Fitting a nanobody to a DUF559 domain

How does a binder cover a surface that is both oily and charged? This site, on a DUF559 domain-containing protein from a Hyphomonadaceae bacterium, sets aromatic and aliphatic side chains among aspartates, an arginine and a lysine. Burying the oily groups is favorable, but polar groups covered along with them need partners to replace the water they lose.

The target sequence: MRNAKTQKFARSLRNSPTKAETILWKILRNLNIEKVKFRRQHPIPPYITDFAALEIKLIIEVDGATHSTEAELMYDQARTNFLVEKGFEIIRVWNDDIYKNLSGVLEYLASRISELKQTNKQTH

The starting nanobody: EVQLVESGGGLVQAGGSLRLSCAASGSTLSGNYVGWYRQAPGKQRVVVASIGSFGAISYSNSVKGRFTISRDNAKNTVYLQMNSLKPEDTAVYYCWLRTQLANSYWGQGTQVTVSS

Predicted complex (target, then binder):
């Protein structure tokens, strides 16, 4: 039990977050933009999101262009539609933008987080 | 309705050049991921060059230094300038657009044939 479960968990880690996801997570966790907390690999069943800020209903997805089968594209579309219907805003960031224009990504994220936080605080 | 129309393919001798164009309608290219893929006979479709949503440009190792991707937002068109062409570049080239909402669109493809 213990050894087989540990090996399965280790295999999952090796096949999970990309380098780009790891870079973005370190930034999101450390910058504390507008004091908004992000959760990594957060489940919204039946799906798991890359990063979620539940306070402002924001999901950030890191995407890559290397696997584009019809089934993968349909799965991604259904997943996105579901999350939008649940009231989430989705920001999709590409691997190469993280590698080559991280400052532009972060400026956009900071601006959007600020706007979403203001919208959620309009109630009297 | 989103449509992507490729043009500019053809037959060219090794060492030659071609410029592919992909005109988009029904959606803007700016703010979205756009790229060129190619599929050689009996092979899977693979990425050649791309422009990310925030402007990052990437190339596959096999085309670095020979191909240049660019985008003209006013014409809603993405280009692939292909120089120093090799027989290994022979393939159907496809334009691909992926939106922030994860909708994906492909062009019909344009054939590029490089003779030795």
């Amino acid at each position: 039990m213990r050894n087989a479960k540990t090996q399965k968990f280790a295999r999952s880690l090796r096949n999970s977050p990309t380098k780009a996801e790891t870079i973005l997570w370190k930034i999101l966790r450390n910058l504390n933009i507008e004091k908004v907390k992000f959760r990594r690999q957060h489940p919204i069943p039946p799906y798991i999101t890359d990063f979620a800020a539940l306070e402002i209903k924001l999901i950030i997805e890191v995407d890559g262009a290397t696997h584009s089968t019809e089934a993968e594209l349909m799965y991604d579309q259904a997943r996105t539609n579901f999350l939008v219907e649940k009231g989430f805003e989705i920001i999709r960031v590409w691997n190469d933008d993280i590698y080559k224009n991280l400052s532009g990504v972060l400026e956009y994220l900071a601006s959007r987080i600020s706007e979403l936080k203001q919208t959620n605080k309009q109630t009297h | 309705e989103v449509q992507l129309v490729e043009s500019g393919g053809g037959l060219v001798q090794a060492g030659g050049s071609l410029r592919l164009s992909c005109a988009a309608s029904g959606s803007t290219l700016s703010g979205n991921y756009v790229g060129w893929y190619r599929q050689a006979p009996g092979k899977q479709r693979v990425v050649v060059a791309s422009i990310g949503s925030f402007g990052a440009i990437s190339y596959s190792n096999s085309v670095k230094g020979r191909f240049t991707i660019s985008r003209d937002n006013a014409k809603n068109t993405v280009y692939l300038q292909m120089n120093s062409l090799k027989p290994e570049d022979t393939a159907v080239y496809y334009c691909w657009l992926r939106t922030q909402l994860a909708n994906s669109y492909w062009g019909q493809g344009t054939q590029v044939t490089v003779s030795s």

All structures and binding effects here are computed, and none has been tested experimentally. Residues are numbered sequentially along each chain, without an antibody numbering scheme. Each mutant makes its swaps in the incumbent, the best nanobody so far.

We begin with N32S, at a CDR1 asparagine that has no steady target contact. The interaction is predicted to lose strength against the incumbent, and no reliable pose emerges. Contacts do not explain this, though the asparagine may help shape its loop.

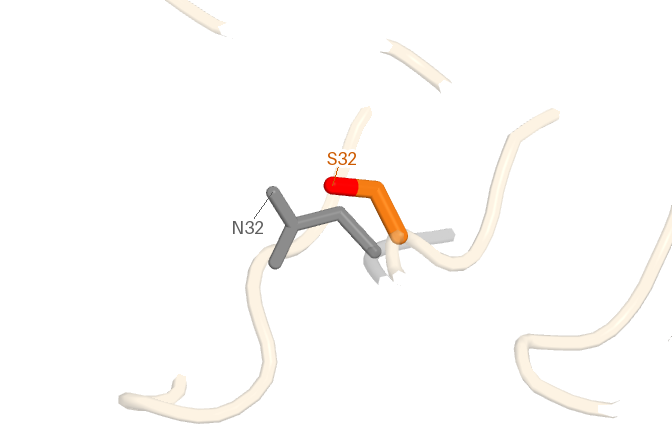
N32S has no target residue near enough to draw; close-ups show old side chains in gray, new ones in orange and target residues in blue. In every panel, a dashed line is a polar contact in that particular model; the text goes by what most predictions agree on, which may be fewer bonds.

W96R and L101F alter CDR3, where the tryptophan grazes target A65 and L73 and the leucine rests on target T80. Incorporating them is expected to reduce affinity, and the binding mode becomes uncertain. Either the new charge or the bulkier ring could be responsible.

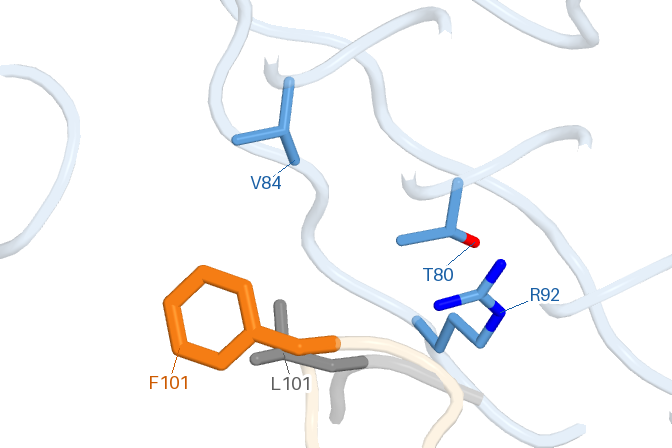
L101F with target T80, V84 and R92.

S53G removes a CDR2 side chain from a residue that hydrogen bonds to target W94 and, through its backbone, to target D97. Given this swap, the binder is predicted to bind much better, making it the new incumbent. The D97 bond survives and the W94 bond goes, but binder F54 now packs against W94. Binder R98 also settles against target D63, and L101 adds a backbone bond to target T80. Glycine probably gives the loop room to seat more closely.

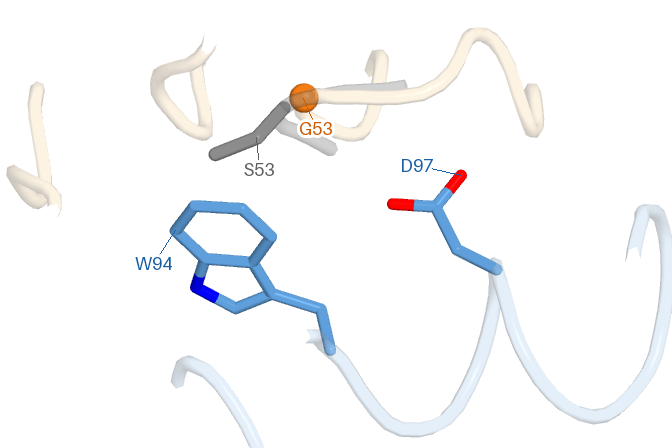
S53G with target W94 and D97.

N32L, W96N and A102H come together. The asparagine now brushes target W94, the tryptophan lies against target A65, T66 and H67, and the alanine meets target D76. This mutant should bind far less tightly than the incumbent, by prediction, and has no dependable pose. Lost tryptophan packing or crowding by histidine could each contribute.

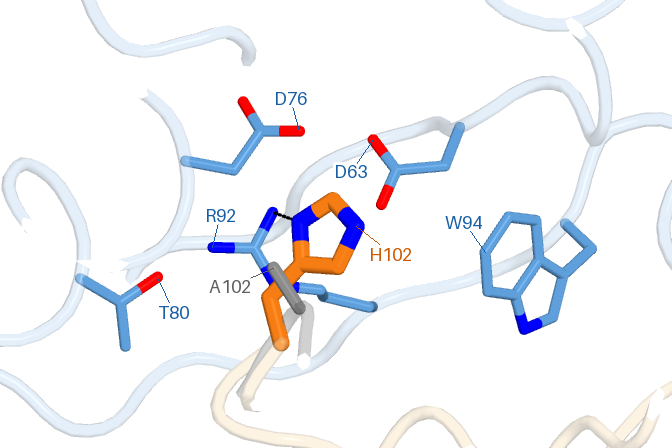
A102H with target D63, D76, T80, R92 and W94.

Q100Y replaces a CDR3 glutamine that packs against target R92 and makes hydrogen bonds with it involving both backbones. The modeled interaction weakens sharply, leaving no convincing pose. A rigid ring may be a poor substitute for a slender amide beside this strand.

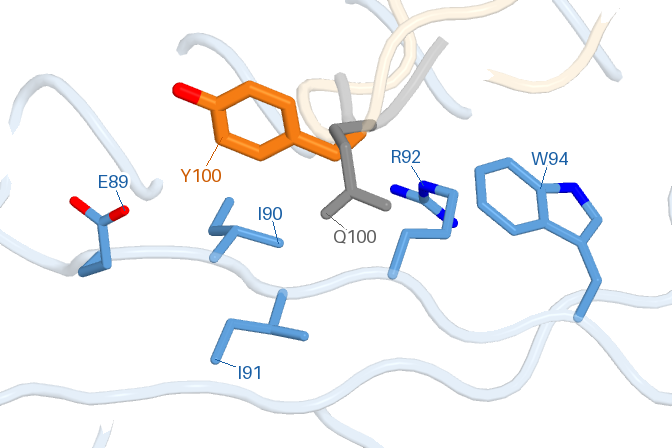
Q100Y with target E89, I90, I91, R92 and W94.

F54I and G55P change neighbors in CDR2. The phenylalanine nestles among target V93, W94, D97, V105 and Y108 and bonds through its backbone to D97 and N101, while the glycine backbone also bonds to D97. The pair is predicted to cut affinity heavily, and the binder finds no clear placement. Isoleucine lacks the broad ring and proline lacks a backbone NH, so both are suspects.

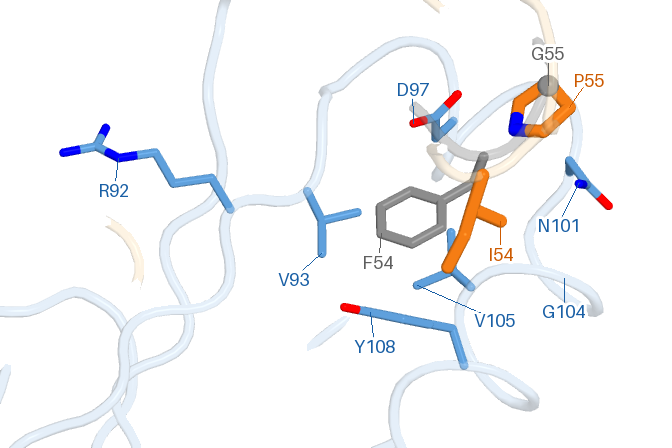
F54I and G55P with target V93, D97, N101, V105 and Y108 among the surrounding residues.

N32H, L101S and A102G replace the light touch on target W94, the packing and backbone bond at target T80, and the packing at target D76. With these, the binder is expected to bind much worse. The pose shifts: H32 has no steady partner, S101 bonds through its backbone to target R92, and G102 only skims the surface. Binder F54 leaves target V93 and W94. Trimming CDR3 may remove support against the helix, though N32H clouds that reading.

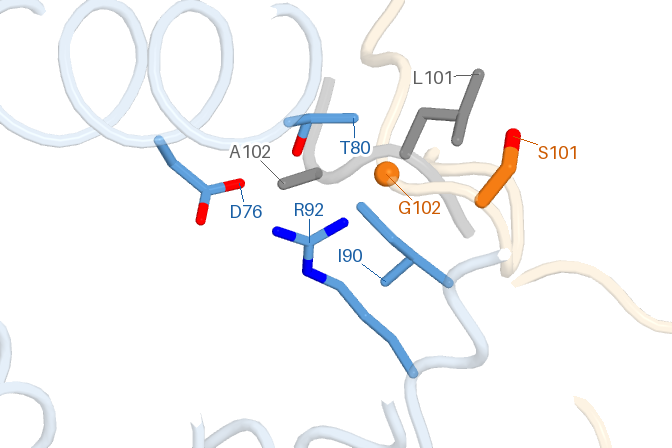
L101S and A102G with target D76, T80, I90 and R92.

L29I, G31L and S58T span two loops. The leucine has no steady contact, the glycine grazes target W94, and the serine hydrogen bonds to target D96 and K100. This mutant is predicted to bind more tightly and becomes the incumbent. I29 still has no steady partner, and T58 keeps both bonds. L31 packs on target Y108 and makes a backbone bond to W94, while binder Y33 gains a bond to D96. Extra nonpolar coverage is a plausible cause, but no swap is isolated.

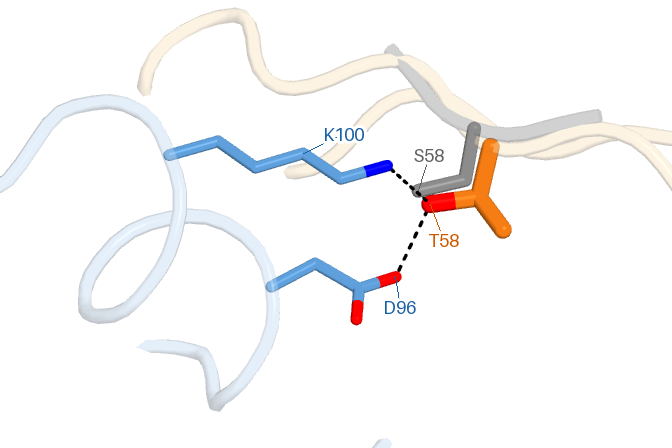
S58T with target D96 and K100.

Y33V shrinks the CDR1 tyrosine that packs on target A65 and W94 and bonds to D96. The computed interaction loses a great deal of strength. Valine keeps only W94, and binder L31 and F54 lose their own contacts with that residue, despite a few gains elsewhere. Tyrosine's reach seems to help hold this cluster together.

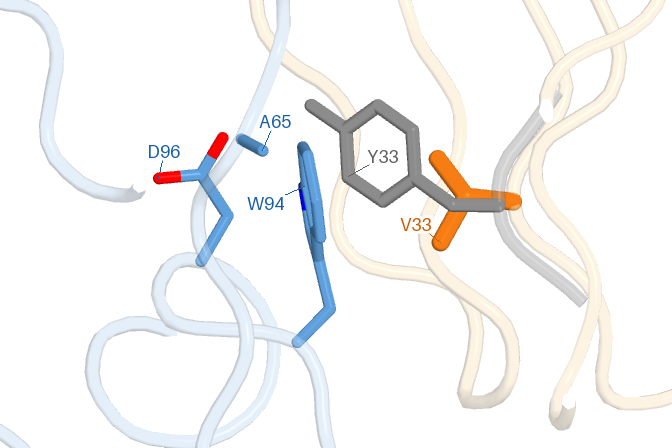
Y33V with target A65, W94 and D96.

W96F and Q100Y change the tryptophan lying on target A65 and T66 and the glutamine holding target R92. Incorporating both is predicted to lower affinity steeply. F96 scarcely reaches A65, and Y100 keeps just a backbone bond to R92. Q100Y was already unfavorable alone, so the cost of the smaller ring at 96 is unclear.

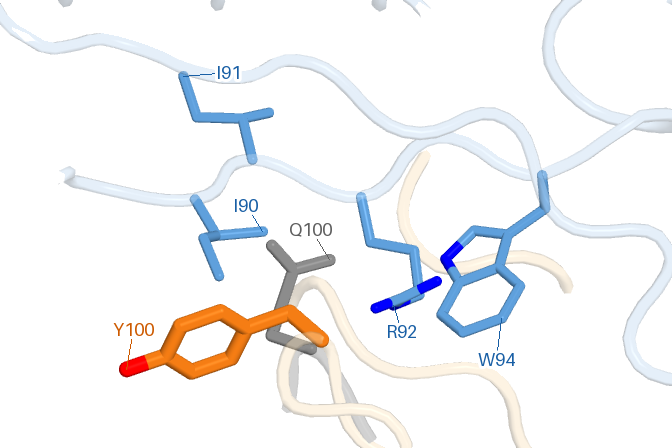
Q100Y with target I90, I91, R92 and W94.

Y33R and N103T replace the tyrosine spanning target A65, W94 and D96 and an asparagine bonded to target Q77. The modeled binder will likely bind far worse. R33 keeps W94 and forms a salt bridge with D96 but gives up A65, while T103 hardly reaches Q77. Binder L31 and F54 again lose contacts with W94, suggesting that a charge pair cannot stand in for the ring, although N103T may share the blame.

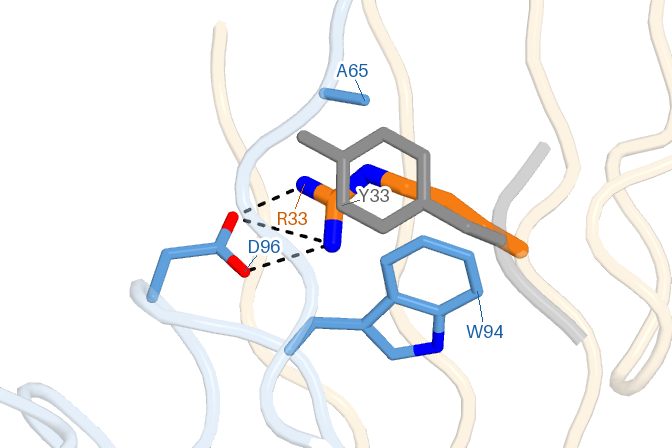
Y33R with target A65, W94 and D96.

G53P and L101G alter the glycine whose backbone bonds to target D97 and the leucine seated on target T80. The prediction is that this mutant should bind much less tightly than the incumbent. P53 has no steady contact, G101 makes only glancing ones, and the shifted pose takes binder L31 off target W94 and Y108. Proline's stiffness and the missing leucine could both matter.

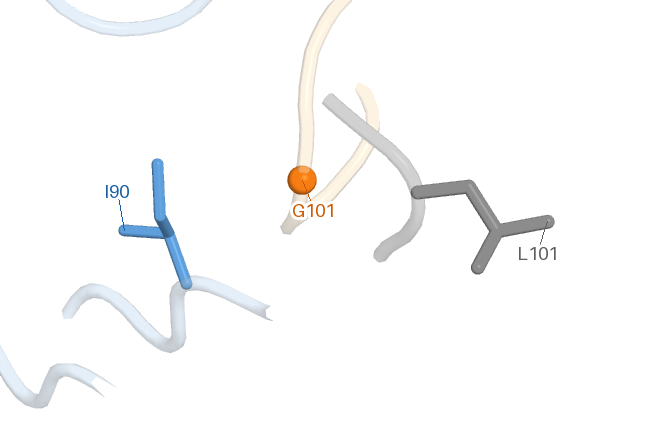
L101G with target I90, the old binder laid onto the new pose.

N32E, S50T and Q100L change residues that brush target W94, brush target D96 and hold target R92, respectively. The predicted interaction is far weaker. In a shifted pose, E32 has no steady partner, T50 grazes W94, and L100 bonds backbone to backbone with R92 while packing on target Y108. Binder L31 loses Y108, so the new packing may merely be a trade.

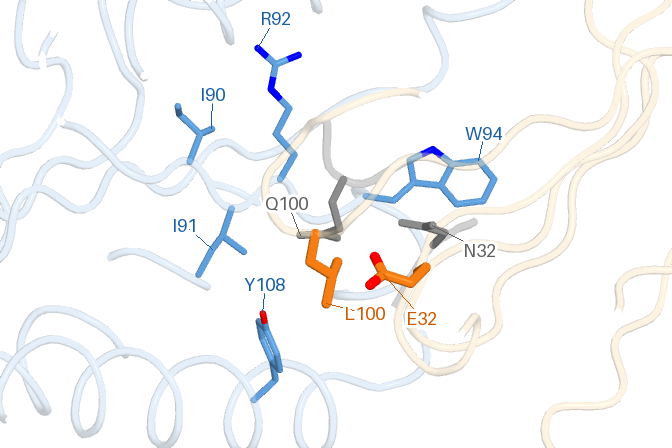
Q100L and N32E with target I90, I91, R92, W94 and Y108.

Y33E, R98E and S104A replace the tyrosine on target A65, W94 and D96, a serine on target L73, and an arginine. That arginine packs on target W94 and forms salt bridges with target D63 and D76, despite lying near target R92. The swaps are expected to reduce affinity drastically, and no trustworthy pose remains. Two glutamates introduced near aspartates make repulsion a likely factor.

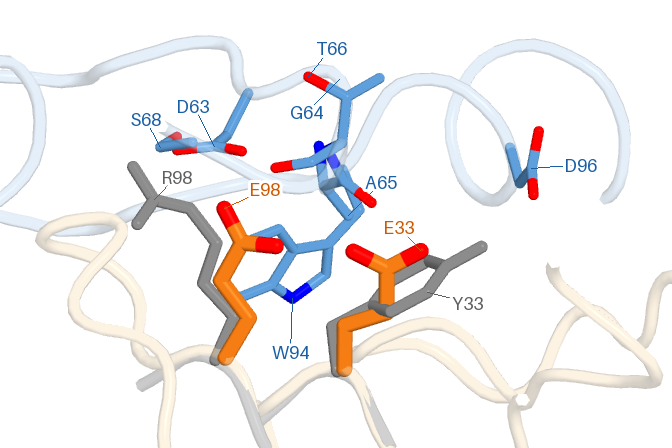
R98E and Y33E laid onto the earlier pose, with target D63, A65, W94 and D96 among the nearby residues.

F54S removes the ring set among target V93, W94, D97, V105 and Y108. With this swap alone, the binder is predicted to bind much worse and has no settled pose. Serine could offer the same backbone bonds, which points to the ring's packing as the important loss.

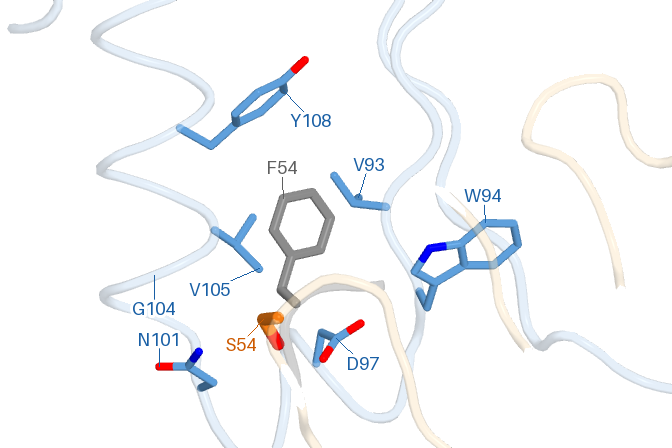
F54S laid onto the earlier pose, with target V93, W94, D97, N101, G104, V105 and Y108.

I57V and T99G trim an isoleucine whose backbone bonds to target K100 and a threonine that skims target R92 and W94. This mutant should bind more tightly, according to the prediction, and becomes the incumbent. Both positions keep their contacts. Binder L101 gains a backbone bond to target Q77, while binder Y33 and N103 lose their bonds to target D96 and Q77. These exchanges do not clearly explain the gain, though glycine may let CDR3 relax.

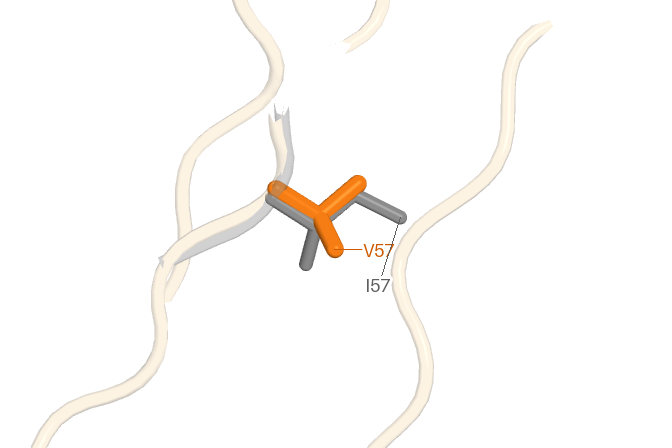
I57V, with no target residue near enough to draw.

That mutant is the best overall, carrying L29I, G31L, S53G, I57V, S58T and T99G. It is predicted to bind far better than the starting nanobody, with a confidently modeled interface.

Its sequence: EVQLVESGGGLVQAGGSLRLSCAASGSTISLNYVGWYRQAPGKQRVVVASIGGFGAVTYSNSVKGRFTISRDNAKNTVYLQMNSLKPEDTAVYYCWLRGQLANSYWGQGTQVTVSS

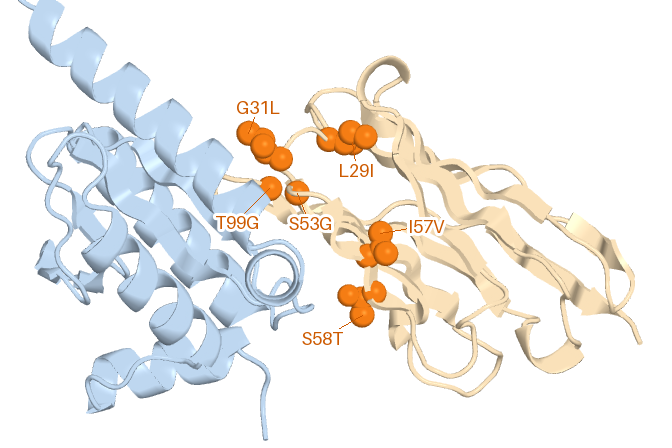
The final complex, with the target in pale blue, the binder in pale orange and side chains changed from the start as orange spheres.

The predictions favor a binder that surrounds target W94 and its nonpolar neighbors with rings, F54 and Y33 above all. They favor glycine at binder 53, in a CDR2 whose backbone bonds to target D97, K100 and N101. With less isolated evidence, they support leucine at binder 31 for target Y108 and a small hydroxyl side chain at 58 for target D96 and K100.

In CDR3, the favored pattern is tryptophan at 96 over target A65 to H67, arginine at 98 between target D63 and D76, glutamine at 100 along target R92, and leucine at 101 on target T80. Only the glutamine was changed alone, so the rest are tentative. The predictions argue against shrinking the rings, placing acids near the aspartates, putting proline in CDR2 or tyrosine at 100, and assuming that a residue with few contacts, such as binder N32, is free to change.